# Editing a minibinder against an XRE family regulator

The target is an XRE family transcriptional regulator from Spirosomataceae, possibly just one domain of it. The surface covered by the binder spans several helices and their connecting loops, where many acidic side chains lie among hydrophobic patches. The binder is a helical protein of 64 residues.

Target sequence: MKPIEQIRSELRPIRSEATYREYLGIIDELVDCAENSPEEDVLELVSILVENYEAKHYPIEAPDPLEAIKIRMEEQGLRRKDMIDYFGSASRVSEVLNRKRPLTLEMIRKIHKGLGISAETLIAV

Starting binder: MELENLAEALEIEIKKAKFKNEKEAKKMKQAVAEIKNSKPSSKQKFKAYIFLKRLIIALLKKKR

All structures and binding outcomes here come from computation, and none has been measured. Each mutant is made from, and compared with, the best design so far, called the parent.

## Lys36Arg, Lys61Met and Lys62Asp

In the binder's second helix, Lys36 sits near the like charge of target Arg72. Lys61, in the third helix, forms a salt bridge with target Glu17 and rests on target Tyr58. Lys62, in the tail, has no lasting contact.

With these edits, the complex is predicted to form more readily. Arg36 packs against target Arg72 and bridges to target Glu75, a gain that may reflect arginine's reach and flat guanidinium group. Met61 keeps the tyrosine contact but loses the salt bridge, and Asp62 stays free. No single edit can be credited, and all three pass into the new parent.

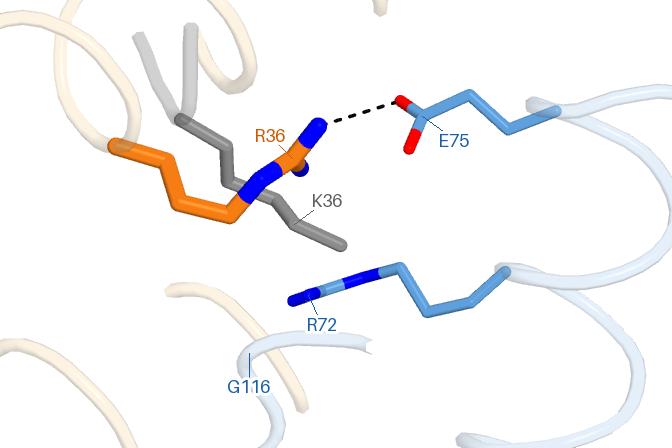
Lys36Arg beside target Arg72, Glu75 and Gly116, with the old side chain gray, the new one orange and target residues blue. In every panel, a dashed line is a polar contact in that particular model; the text follows the consensus of the predictions, so the two can differ.

## Asn5Tyr, Lys15Tyr and Asn37Gln

In the first helix, binder Asn5 hydrogen-bonds to target Ser118 and Thr121 and touches Glu120. Binder Lys15 bridges to target Glu67 and Glu74 and lies against Ile71. Binder Asn37 makes no stable contact.

The predicted effect on binding is unfavorable. Tyr5 spreads over target Ala62, Pro63, Glu120 and Thr121, Tyr15 keeps only target Ile71, and Gln37 remains unengaged. The added packing may not repay the lost hydrogen bonds and salt bridges.

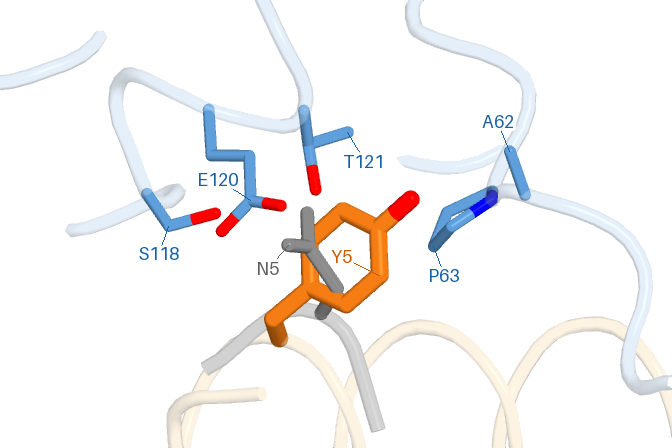
Asn5Tyr with target Ala62, Pro63, Ser118, Glu120 and Thr121.

## Leu6Phe

Leu6, in the binder's first helix, only grazes target Ile60. Judged against the parent, Leu6Phe confers diminished predicted binding.

The ring finds no steady partner, and neighboring Asn5 loses its hydrogen bonds to target Ser118 and Thr121. The extra bulk may shift how the helix sits.

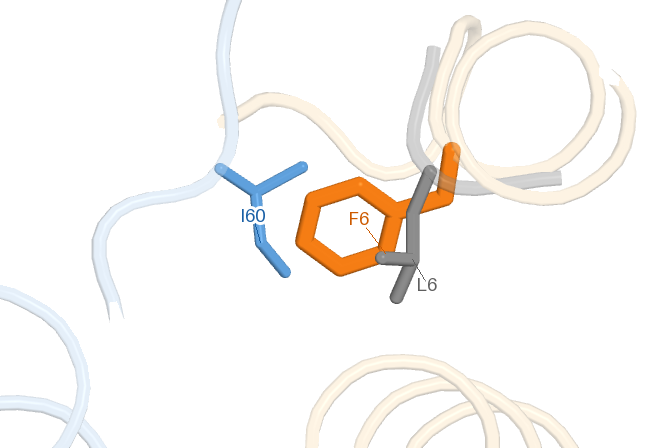
Leu6Phe near target Ile60.

## Glu4Met, Asn5Tyr and Lys15Tyr

Binder Glu4 brushes target Ser118, while Asn5 and Lys15 hold the hydrogen bonds and salt bridges described above. If the binder takes these edits, its complex is expected to form less readily.

Met4 makes just as little contact, and the tyrosines again replace polar interactions with packing. Their presence in both mutants makes the pair suspect, though neither tyrosine is tested alone.

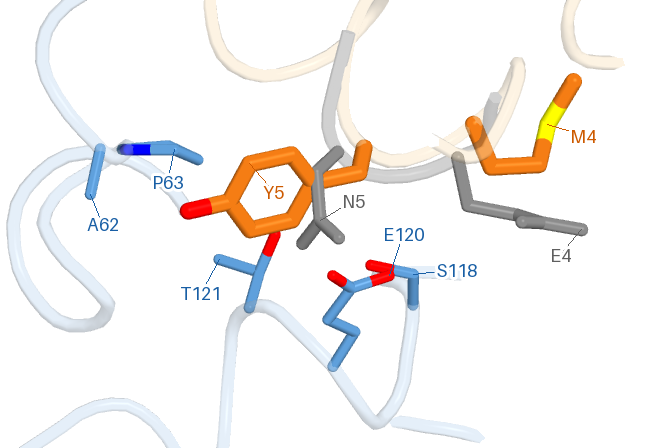
Asn5Tyr and Glu4Met with target Ala62, Pro63, Ser118, Glu120 and Thr121.

## Glu8Asp

Glu8, in the binder's first helix, packs against target Pro63 and Ile117. It hydrogen-bonds to target Thr121 and to both the backbone and side chain of Ser118. The computed verdict on shortening it is unfavorable.

Asp8 retains these interactions, but binder Asn5 loses its bond to target Ser118, and Arg36 its bridge to target Glu75. A shorter side chain may reach the same site only by pulling its surroundings out of place.

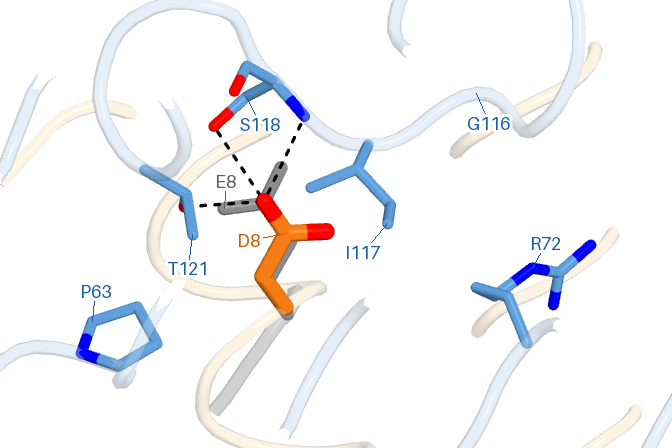
Glu8Asp with target Pro63, Ile117, Ser118 and Thr121.

## Leu6Lys, Phe46Trp and Lys47His

Binder Leu6 is marginal to the interface. In the third helix, Phe46 lies against target Glu40, Leu43 and Glu44. Binder Lys47 bridges to target Glu40, packs on Leu43 and hydrogen-bonds to the Cys33 backbone.

Relative to the parent, predicted binding is greatly diminished. No reliable bound arrangement emerges, so there are no new contacts to interpret. Crowding by tryptophan and the loss of lysine's charge are both possible causes.

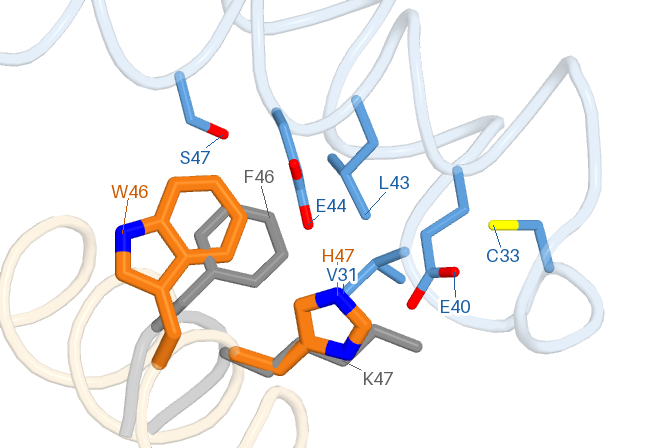
Lys47His and Phe46Trp with target Cys33, Glu40, Leu43 and Glu44.

## Glu8Gln, Arg36Tyr and Leu60Tyr

Binder Glu8 bonds to target Ser118 and Thr121, Arg36 engages target Arg72 and Glu75, and Leu60, in the third helix, skims target Ile60. This mutant is predicted to form its complex far less readily.

Gln8 keeps its bond to target Thr121 but loses those to Ser118. Tyr36 packs and hydrogen-bonds with target Arg72 but cannot form the salt bridge, and Tyr60 settles on target Ile60. Removing two well-placed charges probably outweighs the gains.

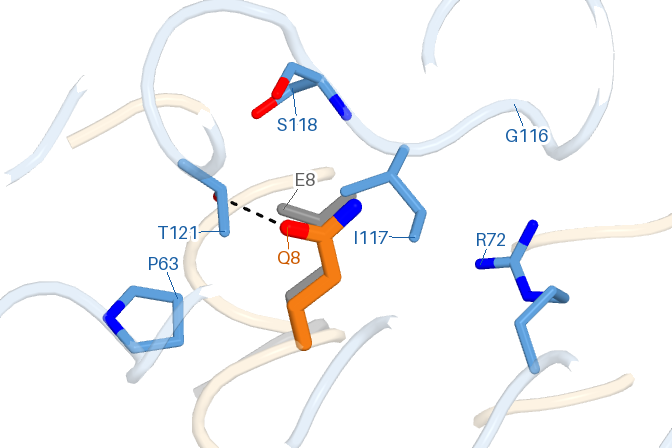
Glu8Gln with target Pro63, Ile117, Ser118 and Thr121.

## Lys47Asn

Binder Lys47 reaches target Cys33, Glu40 and Leu43. Evaluated alone, its replacement is predicted to be strongly unfavorable.

Asn47 manages only a hydrogen bond to the backbone of target Val31. This acidic site seems to need lysine's combination of a long stem for packing and a positive tip.

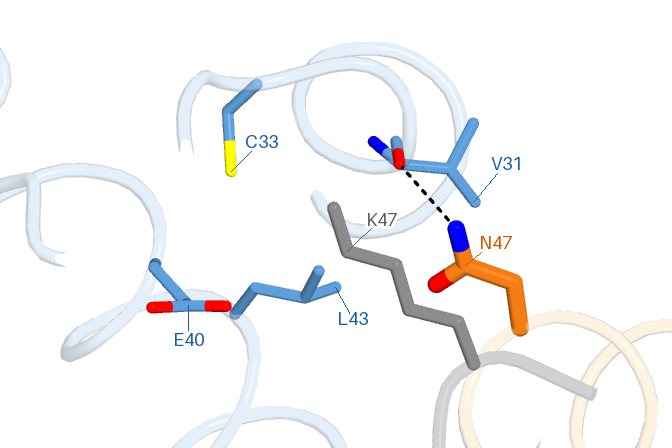
Lys47Asn with target Val31, Cys33, Glu40 and Leu43.

## Ala9Val, Lys53Arg and Met61Ile

Binder Ala9 touches target Pro63. Lys53, in the third helix, bridges to target Glu51 and Glu54 and packs on Ile60, while binder Met61 rests on target Tyr58. Against the parent, these edits give weaker modelled binding.

Val9 adds contact with target Ile60, and Ile61 keeps target Tyr58. Arg53 still bridges to target Glu54 but merely packs on Glu51. That lost bridge may matter, as may introducing β-branched residues, which suit helices less well.

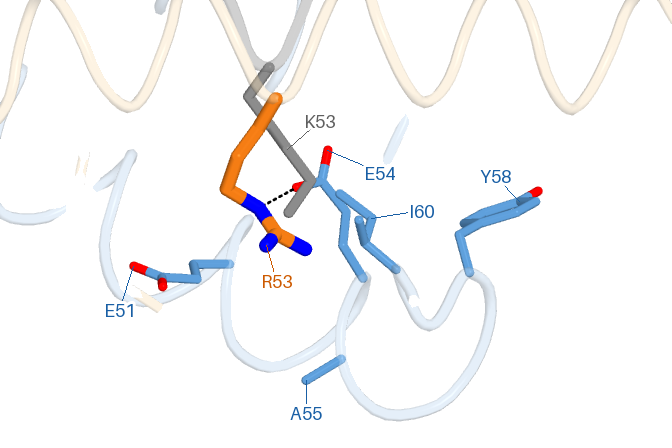
Lys53Arg with target Glu51, Glu54, Tyr58 and Ile60.

## Glu8Leu, Lys43Asn and Lys47Met

Binder Glu8 bonds to target Ser118 and Thr121. In the third helix, Lys43 hydrogen-bonds to target Asn36, and both it and Lys47 bridge to target Glu40. After these edits, the complex is expected to form much less readily.

Leu8 packs on target Pro63 and Ala68, Asn43 hydrogen-bonds to target Glu40, and Met47 lies against target Val31 and Leu43. The position 8 hydrogen bonds and both salt bridges disappear, so the cost may be shared between the two sites.

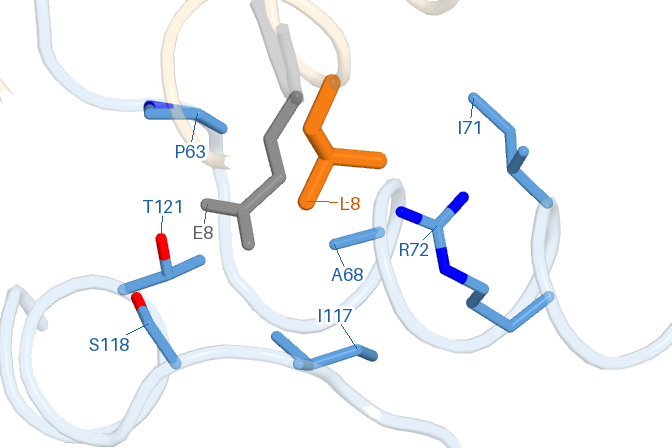
Glu8Leu with target Pro63, Ala68, Ser118 and Thr121.

## Asn5Leu, Leu60Arg and Met61Lys

Binder Asn5 bonds to target Ser118 and Thr121, Leu60 lightly touches target Ile60, and Met61 contacts target Tyr58. The computed call on this combination is strongly unfavorable.

Leu5 packs on target Ala62, Pro63 and Glu120 without hydrogen bonding. Arg60 hardly engages, and Lys61 lies on the tyrosine without regaining its original salt bridge. Losing asparagine's bonds is again a plausible cause, but is not isolated.

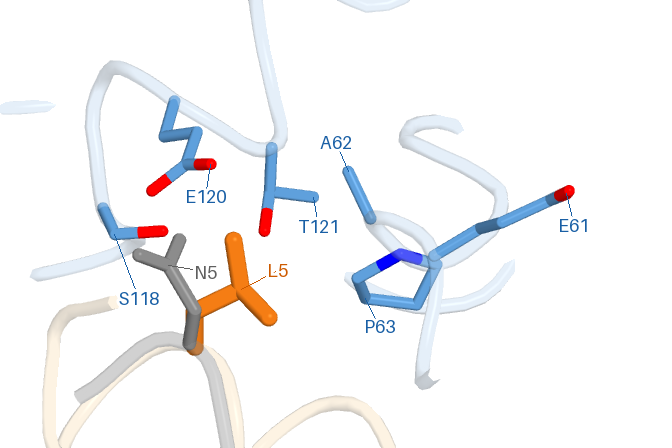
Asn5Leu with target Ala62, Pro63, Ser118, Glu120 and Thr121.

## Glu8Lys

Binder Glu8 presents its carboxylate to target Ser118 and Thr121. Compared with the parent, reversing this charge sharply reduces predicted binding.

The mutant has no dependable bound position. Lysine cannot accept a hydrogen bond from a backbone NH, and nearby target Arg72 may repel it. Taken together, the position 8 variants suggest that both charge and length count.

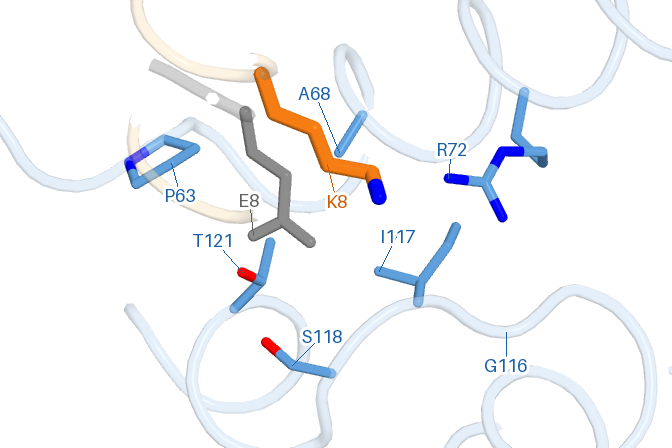
Glu8Lys with target Pro63, Arg72, Ser118 and Thr121.

## Arg36Trp

Binder Arg36 packs on target Arg72 and bridges to Glu75. With tryptophan here, the complex is predicted to form far less readily.

Trp36 makes no persistent contact, and binder Lys43 and Lys47 also lose hydrogen bonds. Like tyrosine, it cannot supply the salt bridge, which suggests that this position needs reach and charge more than a ring.

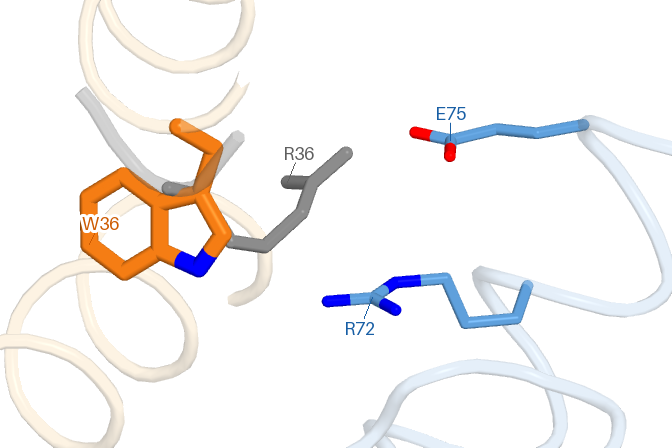
Arg36Trp with target Arg72 and Glu75.

## Lys43Phe, Leu60Trp and Lys63Arg

Binder Lys43 engages target Asn36 and Glu40, Leu60 grazes target Ile60, and Lys63, in the tail, has no regular partner. The predicted effect of these edits is highly unfavorable.

Phe43 packs on target Glu35 and Glu40, Trp60 covers target Tyr58, Pro59 and Ile60, and Arg63 stays free. Both position 43 and Lys47 lose their bridges to target Glu40, which may outweigh the larger contact area.

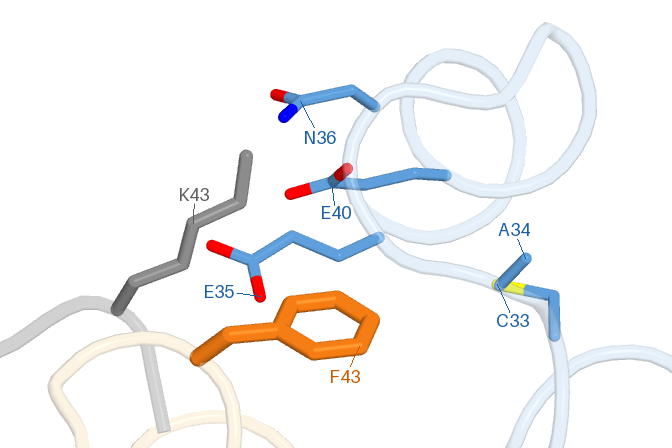
Lys43Phe with target Glu35, Asn36 and Glu40.

## Tyr49Asn

Tyr49, in the binder's third helix, packs against target Glu51 and hydrogen-bonds to it. Measured against the parent's prediction, Tyr49Asn confers diminished computed binding.

Asn49 scarcely reaches the glutamate, and Lys47 loses its bridge to target Glu40. Polarity alone seems insufficient without the ring that carries the hydroxyl to its partner.

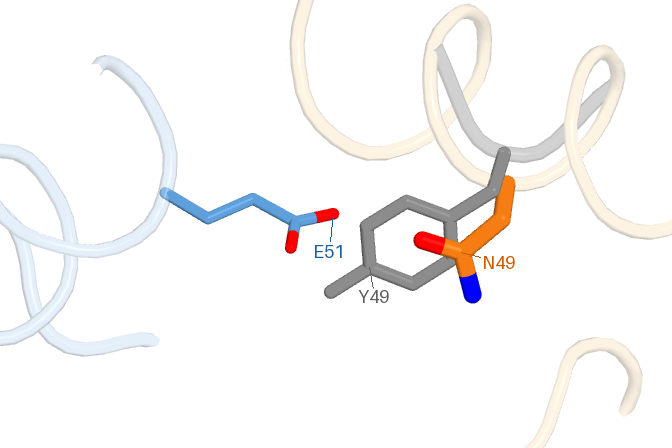
Tyr49Asn near target Glu51.

## Lys63Trp

Lys63, in the binder's tail, has no sustained contact with the target. If it becomes tryptophan, the complex is predicted to form more readily.

Trp63 packs on target Tyr58. Binder Ile57 also gains contact with that tyrosine, and binder Arg54 switches its salt bridge from target Glu54 to Asp28. The indole probably helps by covering an aromatic surface without displacing a useful polar side chain. This mutant becomes the parent.

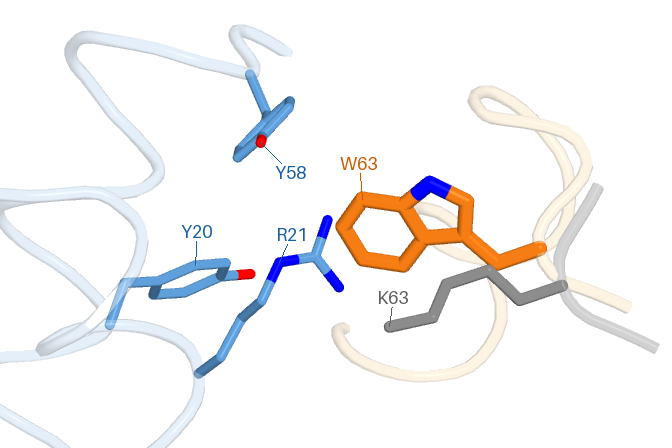
Lys63Trp with target Tyr20, Arg21 and Tyr58.

## Glu13Ala

Glu13, in the binder's first helix, lies near the like charge of target Glu61. The computed assessment of Glu13Ala is strongly unfavorable.

Ala13 has no steady contact. Binder Asn5 loses its bonds to target Ser118 and Thr121, and Phe46 leaves target Leu43. Removing a repulsion might be expected to help, and the local contacts do not explain the result.

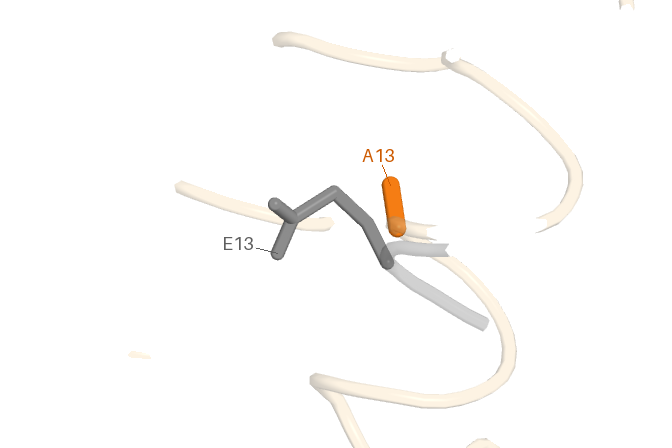
Glu13Ala, with no target residue close enough to be drawn.

## The resulting design

The best design carries Lys36Arg, Lys61Met, Lys62Asp and Lys63Trp. Its modelled interface is confident, and its predicted binding is far better than that of the starting binder.

Final binder: MELENLAEALEIEIKKAKFKNEKEAKKMKQAVAEIRNSKPSSKQKFKAYIFLKRLIIALLMDWR

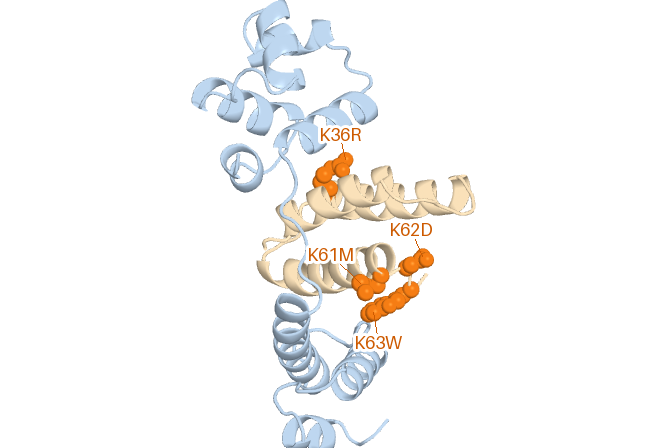
The final complex, with the target pale blue, the binder pale orange and the side chains that differ from the start as orange spheres.

## What the predictions favor

On the binder's first helix, the predictions favor glutamate at position 8, with the length and charge to bond to target Ser118 and Thr121. Asn5 shares those partners and Lys15 lies against target Ile71, although both are edited only in combinations. Ile12, never edited, supplies hydrophobic contact with target Pro63 and Ile71.

Across the acidic surface, long, positive binder side chains are preferred: Arg36 for target Glu75, Lys47 for target Glu40 and, on less direct evidence, Lys43 for the same glutamate and Lys53 for target Glu51 and Glu54. Aromatic residues are favored where they reach a suitable partner, as Tyr49 does at target Glu51 and Trp63 at target Tyr58.

The predictions argue against shortening these side chains, reversing the charge at position 8, adding a ring at position 6, or trading hydrogen bonds and salt bridges for bulk. They also favor keeping Glu13 over alanine, despite its apparent charge clash.